# Designing an antibody Fv against the KH-like domain of Psychrobacter sp. GTPase Der

Target sequence: FKVSTNRLTQILEDAVAANPPPMSGGRRIKLRYAHLGGHNPPIIVIHGNQTGSLPKSYQRYLENEFRKVFNLEGTPLKVEFKLNT

Starting heavy (HC) and light (LC) variable domains, each numbered sequentially: VH: DVQLQESGPSLVKPSQTLSLTCSVTGDVDLVDSWSWIRKFPGNRLEYMGYVDNEGEIGYNPSLKSRISITRDTSKNQYYLDLNSVTTEDTATYYCANNGMGYWGQGTLVTVSA VL: DIVLTQSPATLSVTPGNSVSLSCRASQSVKNTLHWYQQKSHESPRLLIKFTSESMSGIPSRFSGSGSGTDFTLSINSVETEDFGMYFCQQGDGQPVTFGGGTKLEIK

Here is the predicted structure of the unmutated complex.
């Protein structure tokens, strides 16, 4: 499984544009970019602010968006979130 | 896990500045912004404001002329200054992360002559 | 400011019975409504975030529901450790605001 940071980030941007993350603490949760963080299974790492506040339902939404693009139905795909530091 | 702890004086005179420190230990990379909340006598909670790791701040408009929240990231410390206090500022002051899953123990500050 | 009105102010219950606590917002906060428990001499403890997502370690007897302006915290089979104050909090608008609280006490 091989994919560029640019492609992963574009998929993320499209997913956020279609369904933005919720407000948290009176501010928008911002998801900034995605990169590949591991293999077997694929791990997609998403960076942003307030990622620890992101509800599980939105995390599943993002996982499903990546699964659709890569046609990984029934295959493990992990998404991890990190703060923009 | 992340631990937060408030410190500062427990008694402040009217017209002075209330100054508190929030010290953060543990997995500090799990949080990117820090908030101050206070609880008045009678169980009313008020969100005061936040600072994040990019230096963005936001203050409750009711306090905006009197409040300053700052940080020292090398020490993992976050500071509250509330100017020109009155007895109405008597409260228990808490620091918390933005999602408010991590809270300090709280420190009671009494404003009295 | 977005006002959160909690009712009842005090709720007396015999352990083993179930209760529901209400939080109503003065305008829609979508699903960005959180619930906290605070016992005497303790800091607030986040129970439920985003209306219905239970935090890790929270007993399954706690659940949240609602949307928009009308939210409920349900406690099935109240235990003695559950007595204390309960606050709702919205994070959709600035400033962040809290409800006035519901005191859950033994009947």
């Amino acid at each position: 499984f091989k994919v560029s940071t640019n492609r992963l980030t574009q998929i993320l941007e499209d997913a956020v544009a279609a369904n933005p993350p919720p407000m948290s603490g009176g501010r928008r949760i911002k998801l900034r970019y995605a990169h590949l963080g591991g293999h077997n299974p694929p791990i997609i790492v998403i960076h942003g602010n307030q990622t620890g506040s992101l509800p599980k339902s939105y995390q599943r939404y993002l996982e499903n968006e990546f699964r659709k693009v890569f046609n990984l139905e029934g295959t493990p795909l992990k998404v991890e979130f990190k703060l923009n530091t | 896990d992340v631990q937060l702890q408030e410190s500062g004086p427990s008694l402040v005179k009217p017209s002075q500045t209330l100054s508190l420190t929030c010290s953060v230990t543990g997995d500090v990379d799990l949080v990117d912004s820090w908030s101050w909340i206070r609880k008045f006598p009678g169980n009313r909670l008020e969100y005061m404001g936040y600072v994040d790791n990019e230096g963005e701040i936001g203050y409750n408009p009711s306090l905006k002329s009197r409040i300053s929240i700052t940080r020292d990231t090398s020490k993992n410390q976050y500071y509250l200054d509330l100017n020109s206090v009155t007895t109405e500022d008597t409260a228990t002051y808490y620091c918390a992360n933005n999602g408010m899953g991590y809270w300090g123990q709280g420190t009671l500050v009494t404003v009295s002559a | 400011d977005i006002v959160l009105t909690q009712s009842p102010a005090t709720l007396s219950v015999t352990p083993g019975n179930s209760v529901s606590l209400s939080c109503r917002a003065s305008q829609s906060v979508k699903n960005t409504l959180h619930w906290y428990q605070q016992k005497s001499h303790e800091s607030p403890r986040l129970l439920i975030k985003f209306t219905s997502e239970s935090m890790s370690g929270i007993p399954s007897r706690f659940s949240g529901s609602g949307s928009g302006t009308d939210f409920t915290l349900s406690i099935n089979s109240v235990e003695t450790e559950d007595f204390g104050m309960y606050f709702c909090q919205q994070g959709d608008g600035q400033p962040v605001t809290f409800g006035g609280g519901t005191k859950l006490e033994i009947k």

All structures here are computer models, and every effect on binding is predicted from them rather than measured.

## CDR-H1, CDR-H2 and the light-chain loops

What does HC D32N + LC D92E do to the starting design?

Predicted binding is greatly reduced. In CDR-H1, Asn32 still lies against target Leu83 but lacks the hydrogen bond Asp32 made to the backbone of target Gln50. The longer Glu92 in CDR-L3 reaches further onto target Met23, while LC Thr32 loses its bond to that residue's backbone. Either lost bond could contribute.

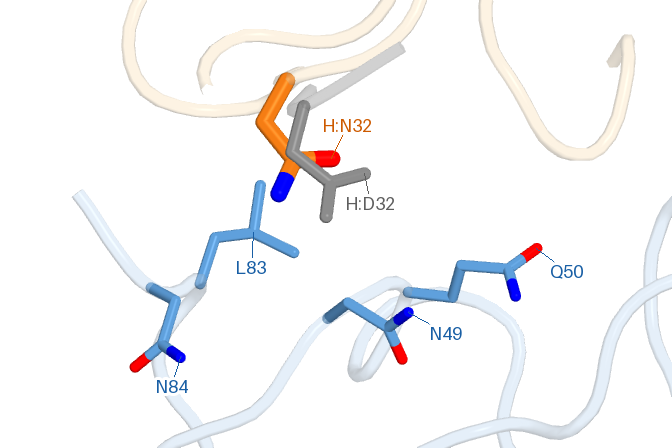
HC D32N near target Gln50 and Leu83, with the old side chain gray, the new one orange and target residues blue. Each close-up shows one of several predicted models, with close polar atoms joined by dashes; the text follows the consensus of the predictions, so the two can differ.

How does HC D29M + HC D52Y + LC E53D compare with the start?

It ranks far lower. Tyr52 in CDR-H2 gives up a salt bridge with target Arg27 for packing and a hydrogen bond to target Gln50. Met29 meets target Thr85, and LC Asp53 keeps its hold on target Lys56. LC Thr32 and Gly91 lose bonds to the backbone of target Met23 and Gly26, which may outweigh the gains.

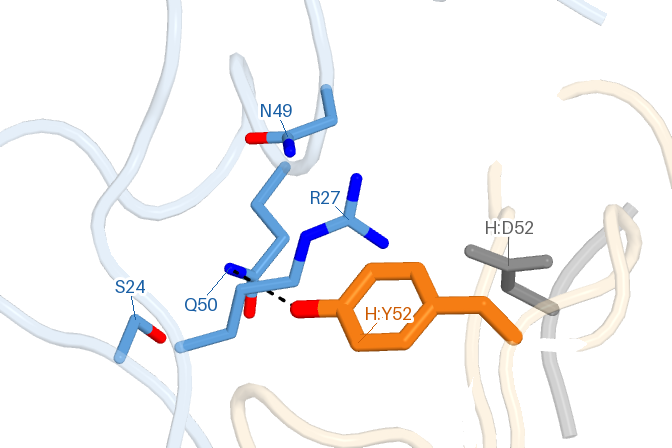
HC D52Y beside target Arg27 and Gln50.

What happens with LC E53Q + LC V96N?

The pair is predicted to be strongly deleterious, and the complex cannot be modelled reliably. Glu53 in CDR-L2 had rested against target Lys56 and bonded to its backbone, while Val96 in CDR-L3 covered target Gly25. Removing a charge beside a lysine and making a nonpolar contact polar are both plausible costs.

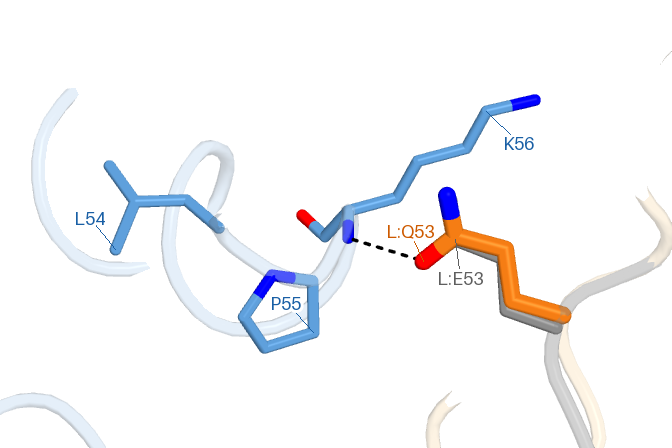
LC E53Q beside target Pro55 and Lys56.

## Around target Arg27

What is the effect of HC D52E + HC N98L + LC T32N?

This mutant ranks higher than the start and becomes the best design so far. Glu52, one methylene longer than aspartate, keeps the salt bridge with target Arg27, lies along its side chain and reaches target Asn49 with a hydrogen bond. LC Asn32 preserves the bond to target Met23, and Leu98 in CDR-H3 makes no lasting contact. CDR-L3 trades some contacts at target Gly25 and Gly26 for one at Met23. The extra reach of Glu52 may help, though all three substitutions are carried forward and none is tested alone.

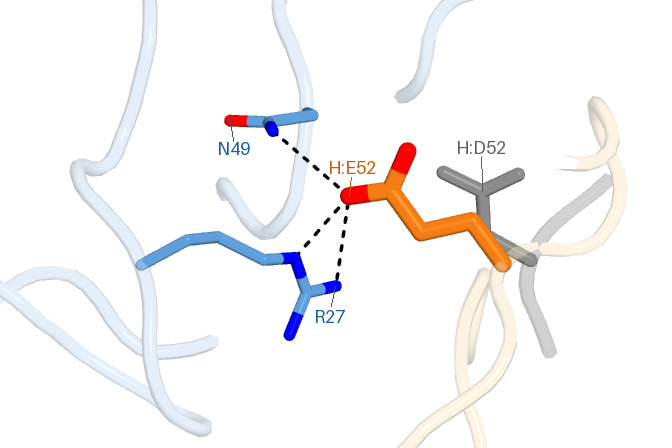
HC D52E with target Arg27 and Asn49.

And if that design takes HC S33E + HC E52D + LC K30G?

Affinity is expected to fall. Glu33 turns the serine's hydrogen bond with target Arg27 into a salt bridge, and Asp52 keeps its own bridge but no longer reaches target Asn49. LC position 30 has no stable contact either way. Another acid at the arginine apparently fails to offset the other changes.

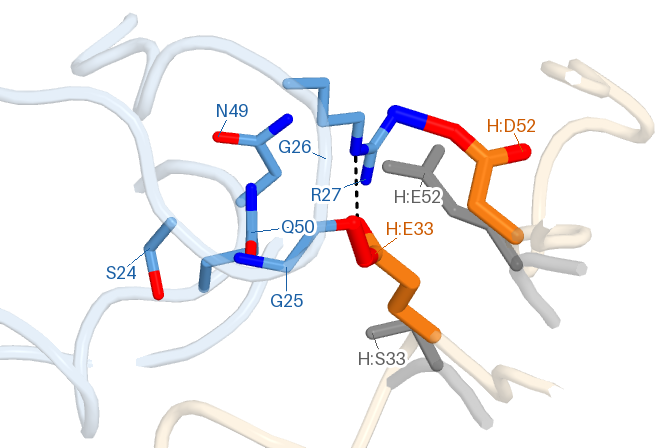
HC S33E + HC E52D around target Arg27 and Asn49.

## CDR-H1 and the light-chain contacts

How does HC L30F + HC D32V fare?

It ranks far below the best design so far, with no dependable binding mode. Leu30 only grazed target Leu83, but Asp32 sat against target Asn49 and Leu83 and bonded to the backbone of Gln50. Valine's side chain cannot make that bond, and phenylalanine adds bulk nearby.

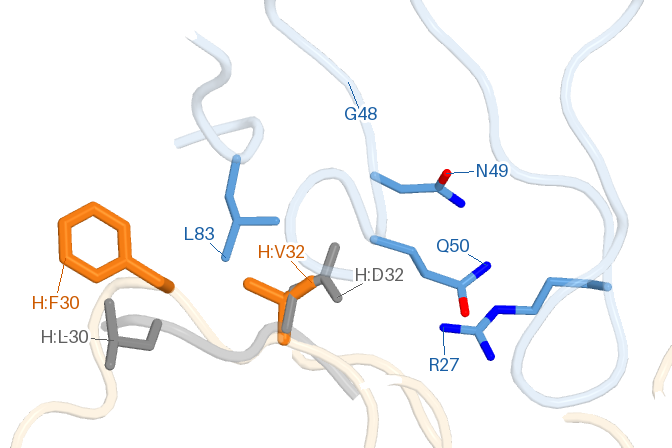
HC L30F + HC D32V laid onto the earlier design's pose, near target Asn49, Gln50 and Leu83.

What follows from HC S33R + LC E53S?

These substitutions are predicted to be very harmful, leaving the Fv's placement uncertain. Ser33 had bonded to target Arg27, so an arginine here would bring like charges together. LC Ser53 is probably too short to reproduce the glutamate's contacts with target Lys56.

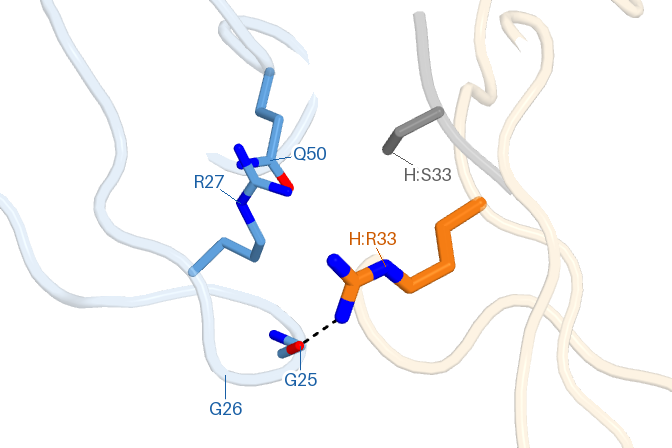
HC S33R near target Arg27 and Gln50.

Where does HC D32S + LC D92W rank?

It falls far behind the best design so far, and no convincing complex emerges. Serine lacks the carboxylate that Asp32 offered the backbone of target Gln50. Tryptophan puts a large ring where LC Asp92 only brushed target Met23.

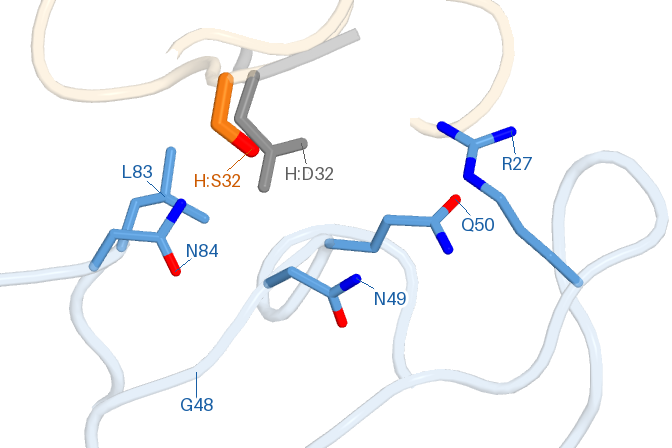
HC D32S near target Asn49, Gln50 and Leu83.

What about HC Y50R + LC F50L + LC G91K?

Predicted binding drops sharply, and the models settle on no clear arrangement. HC Tyr50 lay against target Arg27, which an arginine could repel. Leucine removes the LC Phe50 ring from target Pro22 and Pro55, and lysine adds a long, charged chain near target Met23.

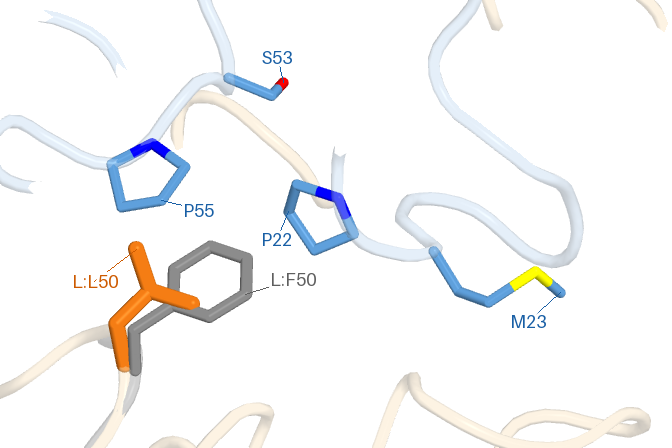
LC F50L laid onto the earlier design's pose, by target Pro22 and Pro55.

## CDR-H2, CDR-H3 and their neighbors

How does the interface respond to HC E52Q + LC D92F?

The mutant is expected to have much lower affinity. Gln52 still touches and hydrogen-bonds to target Arg27, but the salt bridge and the bond to target Asn49 vanish, as does the bond from HC Ser33 to Arg27. LC Phe92 hardly meets target Met23. Since glutamine is about the size of glutamate, the charge may be what matters.

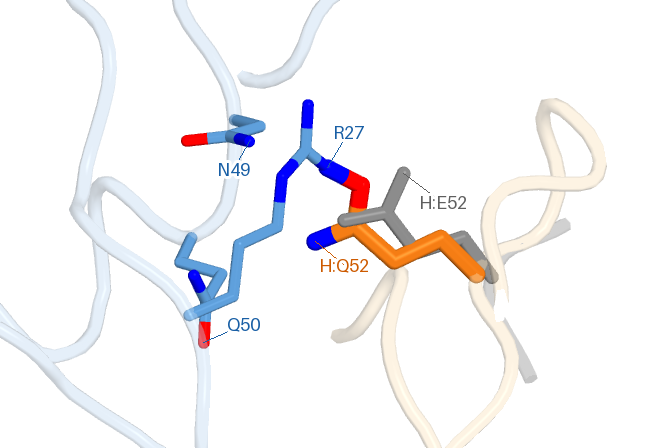
HC E52Q with target Arg27 and Asn49.

What does HC L30I + HC G99N + LC E53N bring?

It ranks much lower. Asn99 in CDR-H3 adds contact with target Gln50 and Ser53, new salt bridges form elsewhere, and Ile30 stays peripheral. The shorter, neutral LC Asn53 loses both the packing and the backbone bond at target Lys56, a possible reason the gains do not pay.

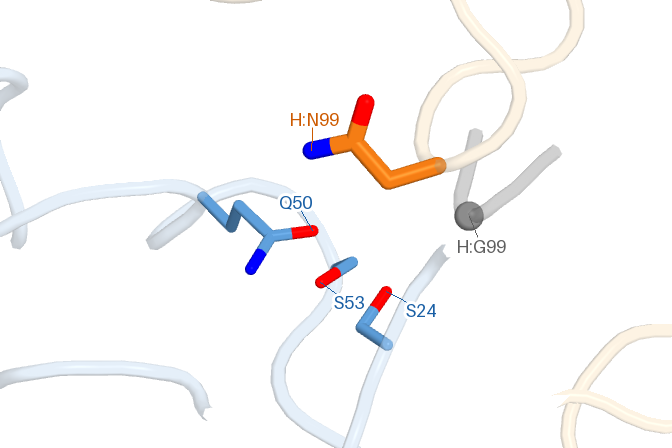
HC G99N near target Gln50 and Ser53.

What is predicted for HC L30R + HC G99R?

Binding is predicted to be far weaker, with no trustworthy model of the complex. Leu30 only skimmed target Leu83, and Gly99 target Ser24 and Ser53, so lost contacts explain little. The bulk of two arginines, or their charge near a basic target surface, may be responsible.

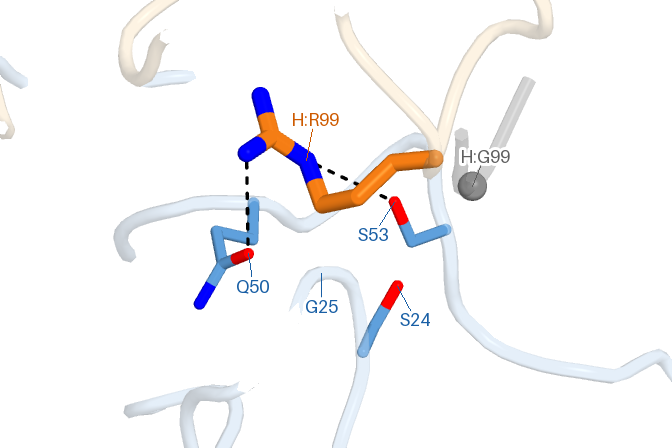
HC G99R near target Ser24, Gln50 and Ser53.

How does HC D32E + HC S33L + LC D92T turn out?

The combination is predicted to be highly deleterious. Glu32 keeps the bond to target Gln50 but leaves target Leu83. Leu33 replaces the hydrogen bond to target Arg27 with nonpolar contact there and at Gly25, and HC Glu52 loses target Asn49. LC Thr92 remains marginal. Larger side chains may unsettle this polar network.

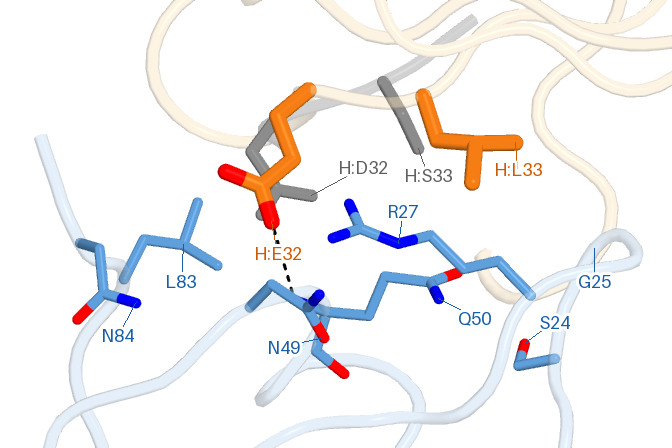
HC D32E + HC S33L near target Gly25, Arg27, Gln50 and Leu83.

What comes of HC N97A + HC G99F + LC F50W?

Predicted binding is much reduced. Ala97 loses a faint contact with target Ser53, but Phe99 covers target Ser24 and Gly25. LC Trp50 keeps both target prolines, Pro22 and Pro55, and bonds to the backbone of target Ser53. The contacts, mostly gains, do not explain the result.

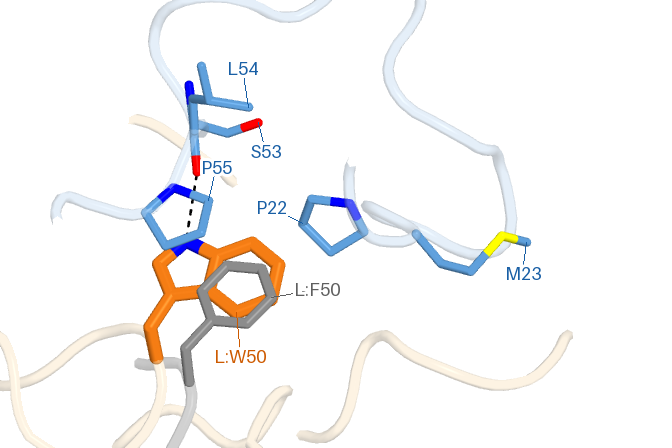
LC F50W with target Pro22, Ser53 and Pro55.

## CDR-L2, CDR-L3 and the Arg27 site

What effect does LC E53Y + LC G91I have?

It is expected to reduce affinity severely, and the binding mode becomes uncertain. Tyrosine removes the carboxylate beside target Lys56. Isoleucine puts a branched side chain near target Met23, where glycine may leave room for the target's loop.

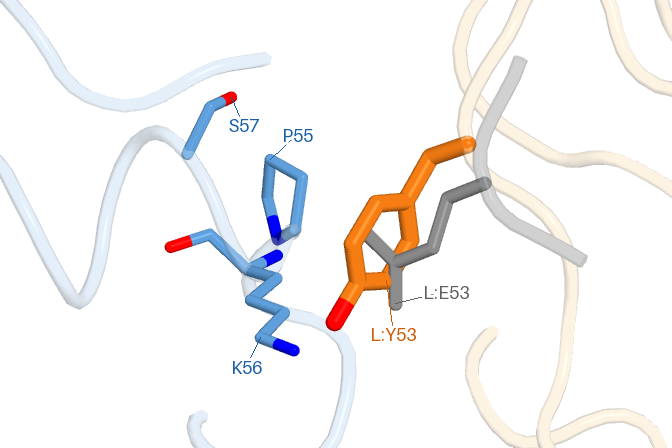
LC E53Y near target Pro55, Lys56 and Ser57.

How does HC E52Q + HC E56D + LC G91N compare?

This mutant ranks far lower too. Gln52 retains only packing against target Arg27, and Asp56 takes over the salt bridge. LC Asn91 gains contact with target Met23 and Ser24 and a bond to the backbone of Gly26. A charge at HC position 56 does not seem to stand in for Glu52, though the light-chain substitution could also matter.

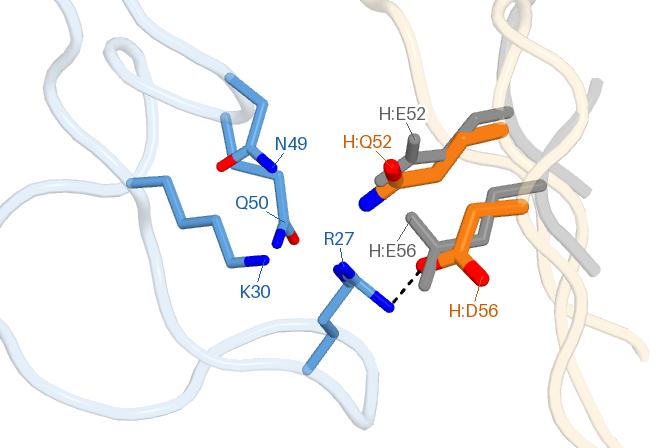
HC E52Q + HC E56D around target Arg27, Lys30 and Asn49.

What happens with HC Y50G + LC K49T?

Predicted binding is improved, and both substitutions enter the best design so far. Gly50 gives up nearly all the tyrosine's contact with target Arg27. In the LC framework, Thr49 drops the lysine's slight contacts with target Gly52 to Leu54. The gains lie elsewhere: HC Ser33 and Glu52 engage target Gln50, and HC Glu54 bonds to target Asn84. Removing the ring may let the heavy chain settle closer, and shedding a positive charge may also help.

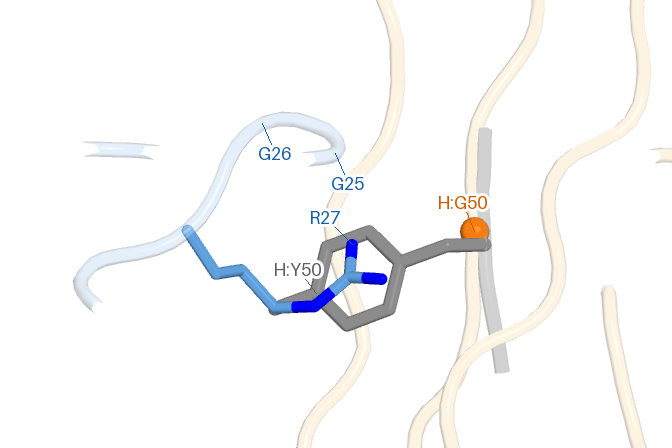
HC Y50G beside target Gly25, Gly26 and Arg27.

How does that design respond to HC G58Q + HC G99D + LC F50R?

The set is predicted to be very harmful. Gln58 scarcely reaches target Gly26. Asp99 forms a salt bridge with target Arg27 and bonds to Ser24 and Gln50, while LC Arg50 keeps the proline contacts and bonds to the backbone of target Met23. However, HC Glu52 loses its bonds to target Asn49 and Gln50, and HC Ser33 leaves Gln50, so the new contacts may displace more useful ones.

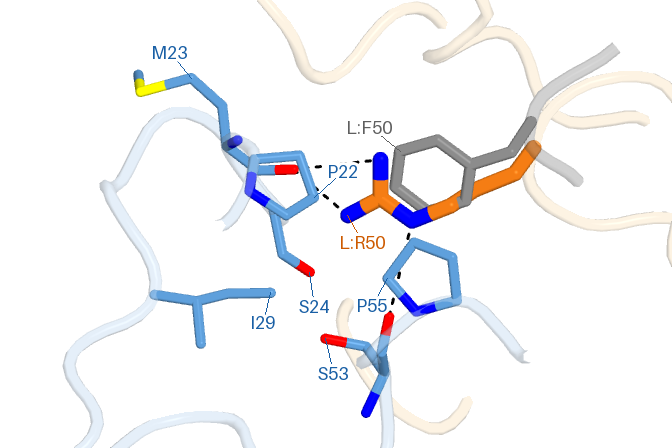
LC F50R with target Pro22, Met23 and Pro55.

## The whole interface

The best design overall carries HC Y50G + HC D52E + HC N98L + LC T32N + LC K49T. It ranks far above the start and has a confidently modelled interface.

Final sequences: VH: DVQLQESGPSLVKPSQTLSLTCSVTGDVDLVDSWSWIRKFPGNRLEYMGGVENEGEIGYNPSLKSRISITRDTSKNQYYLDLNSVTTEDTATYYCANLGMGYWGQGTLVTVSA VL: DIVLTQSPATLSVTPGNSVSLSCRASQSVKNNLHWYQQKSHESPRLLITFTSESMSGIPSRFSGSGSGTDFTLSINSVETEDFGMYFCQQGDGQPVTFGGGTKLEIK

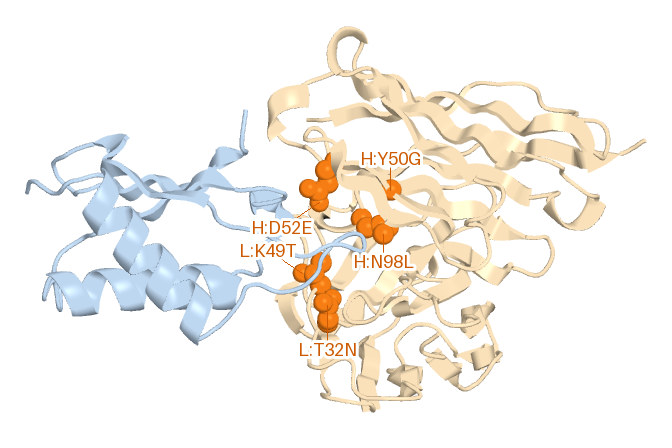
The final complex, with the target pale blue, the binder pale orange and the side chains that differ from the start as orange spheres.

What does this target want from a binder?

The predictions favor acidic and polar heavy-chain side chains around target Arg27, Asn49 and Gln50. HC Glu52 has the charge and length to engage all three, Ser33 and Tyr47 hydrogen-bond to Arg27, and Asp32 joins the Gln50 backbone to Leu83. HC Glu54 and Glu56 pair with target Arg32 and Lys30, while HC Leu98 and Met100 cover target Gly25 and Gly52.

On the light chain, the models favor Phe50 against target Pro22 and Pro55, and Glu53 at target Lys56 and Ser57. LC Asn32 and Gln94 supply amides that bond to the backbone of target Met23 and Gly26.

The predictions disfavor adding arginine or lysine, removing the charge at HC 32, HC 52 or LC 53, and filling the glycine positions HC 99 and LC 91. Because the substitutions always came in groups, these are patterns rather than isolated effects. Extra contacts often accompany a lower rank, so the favored designs are those that preserve the polar network and leave it room.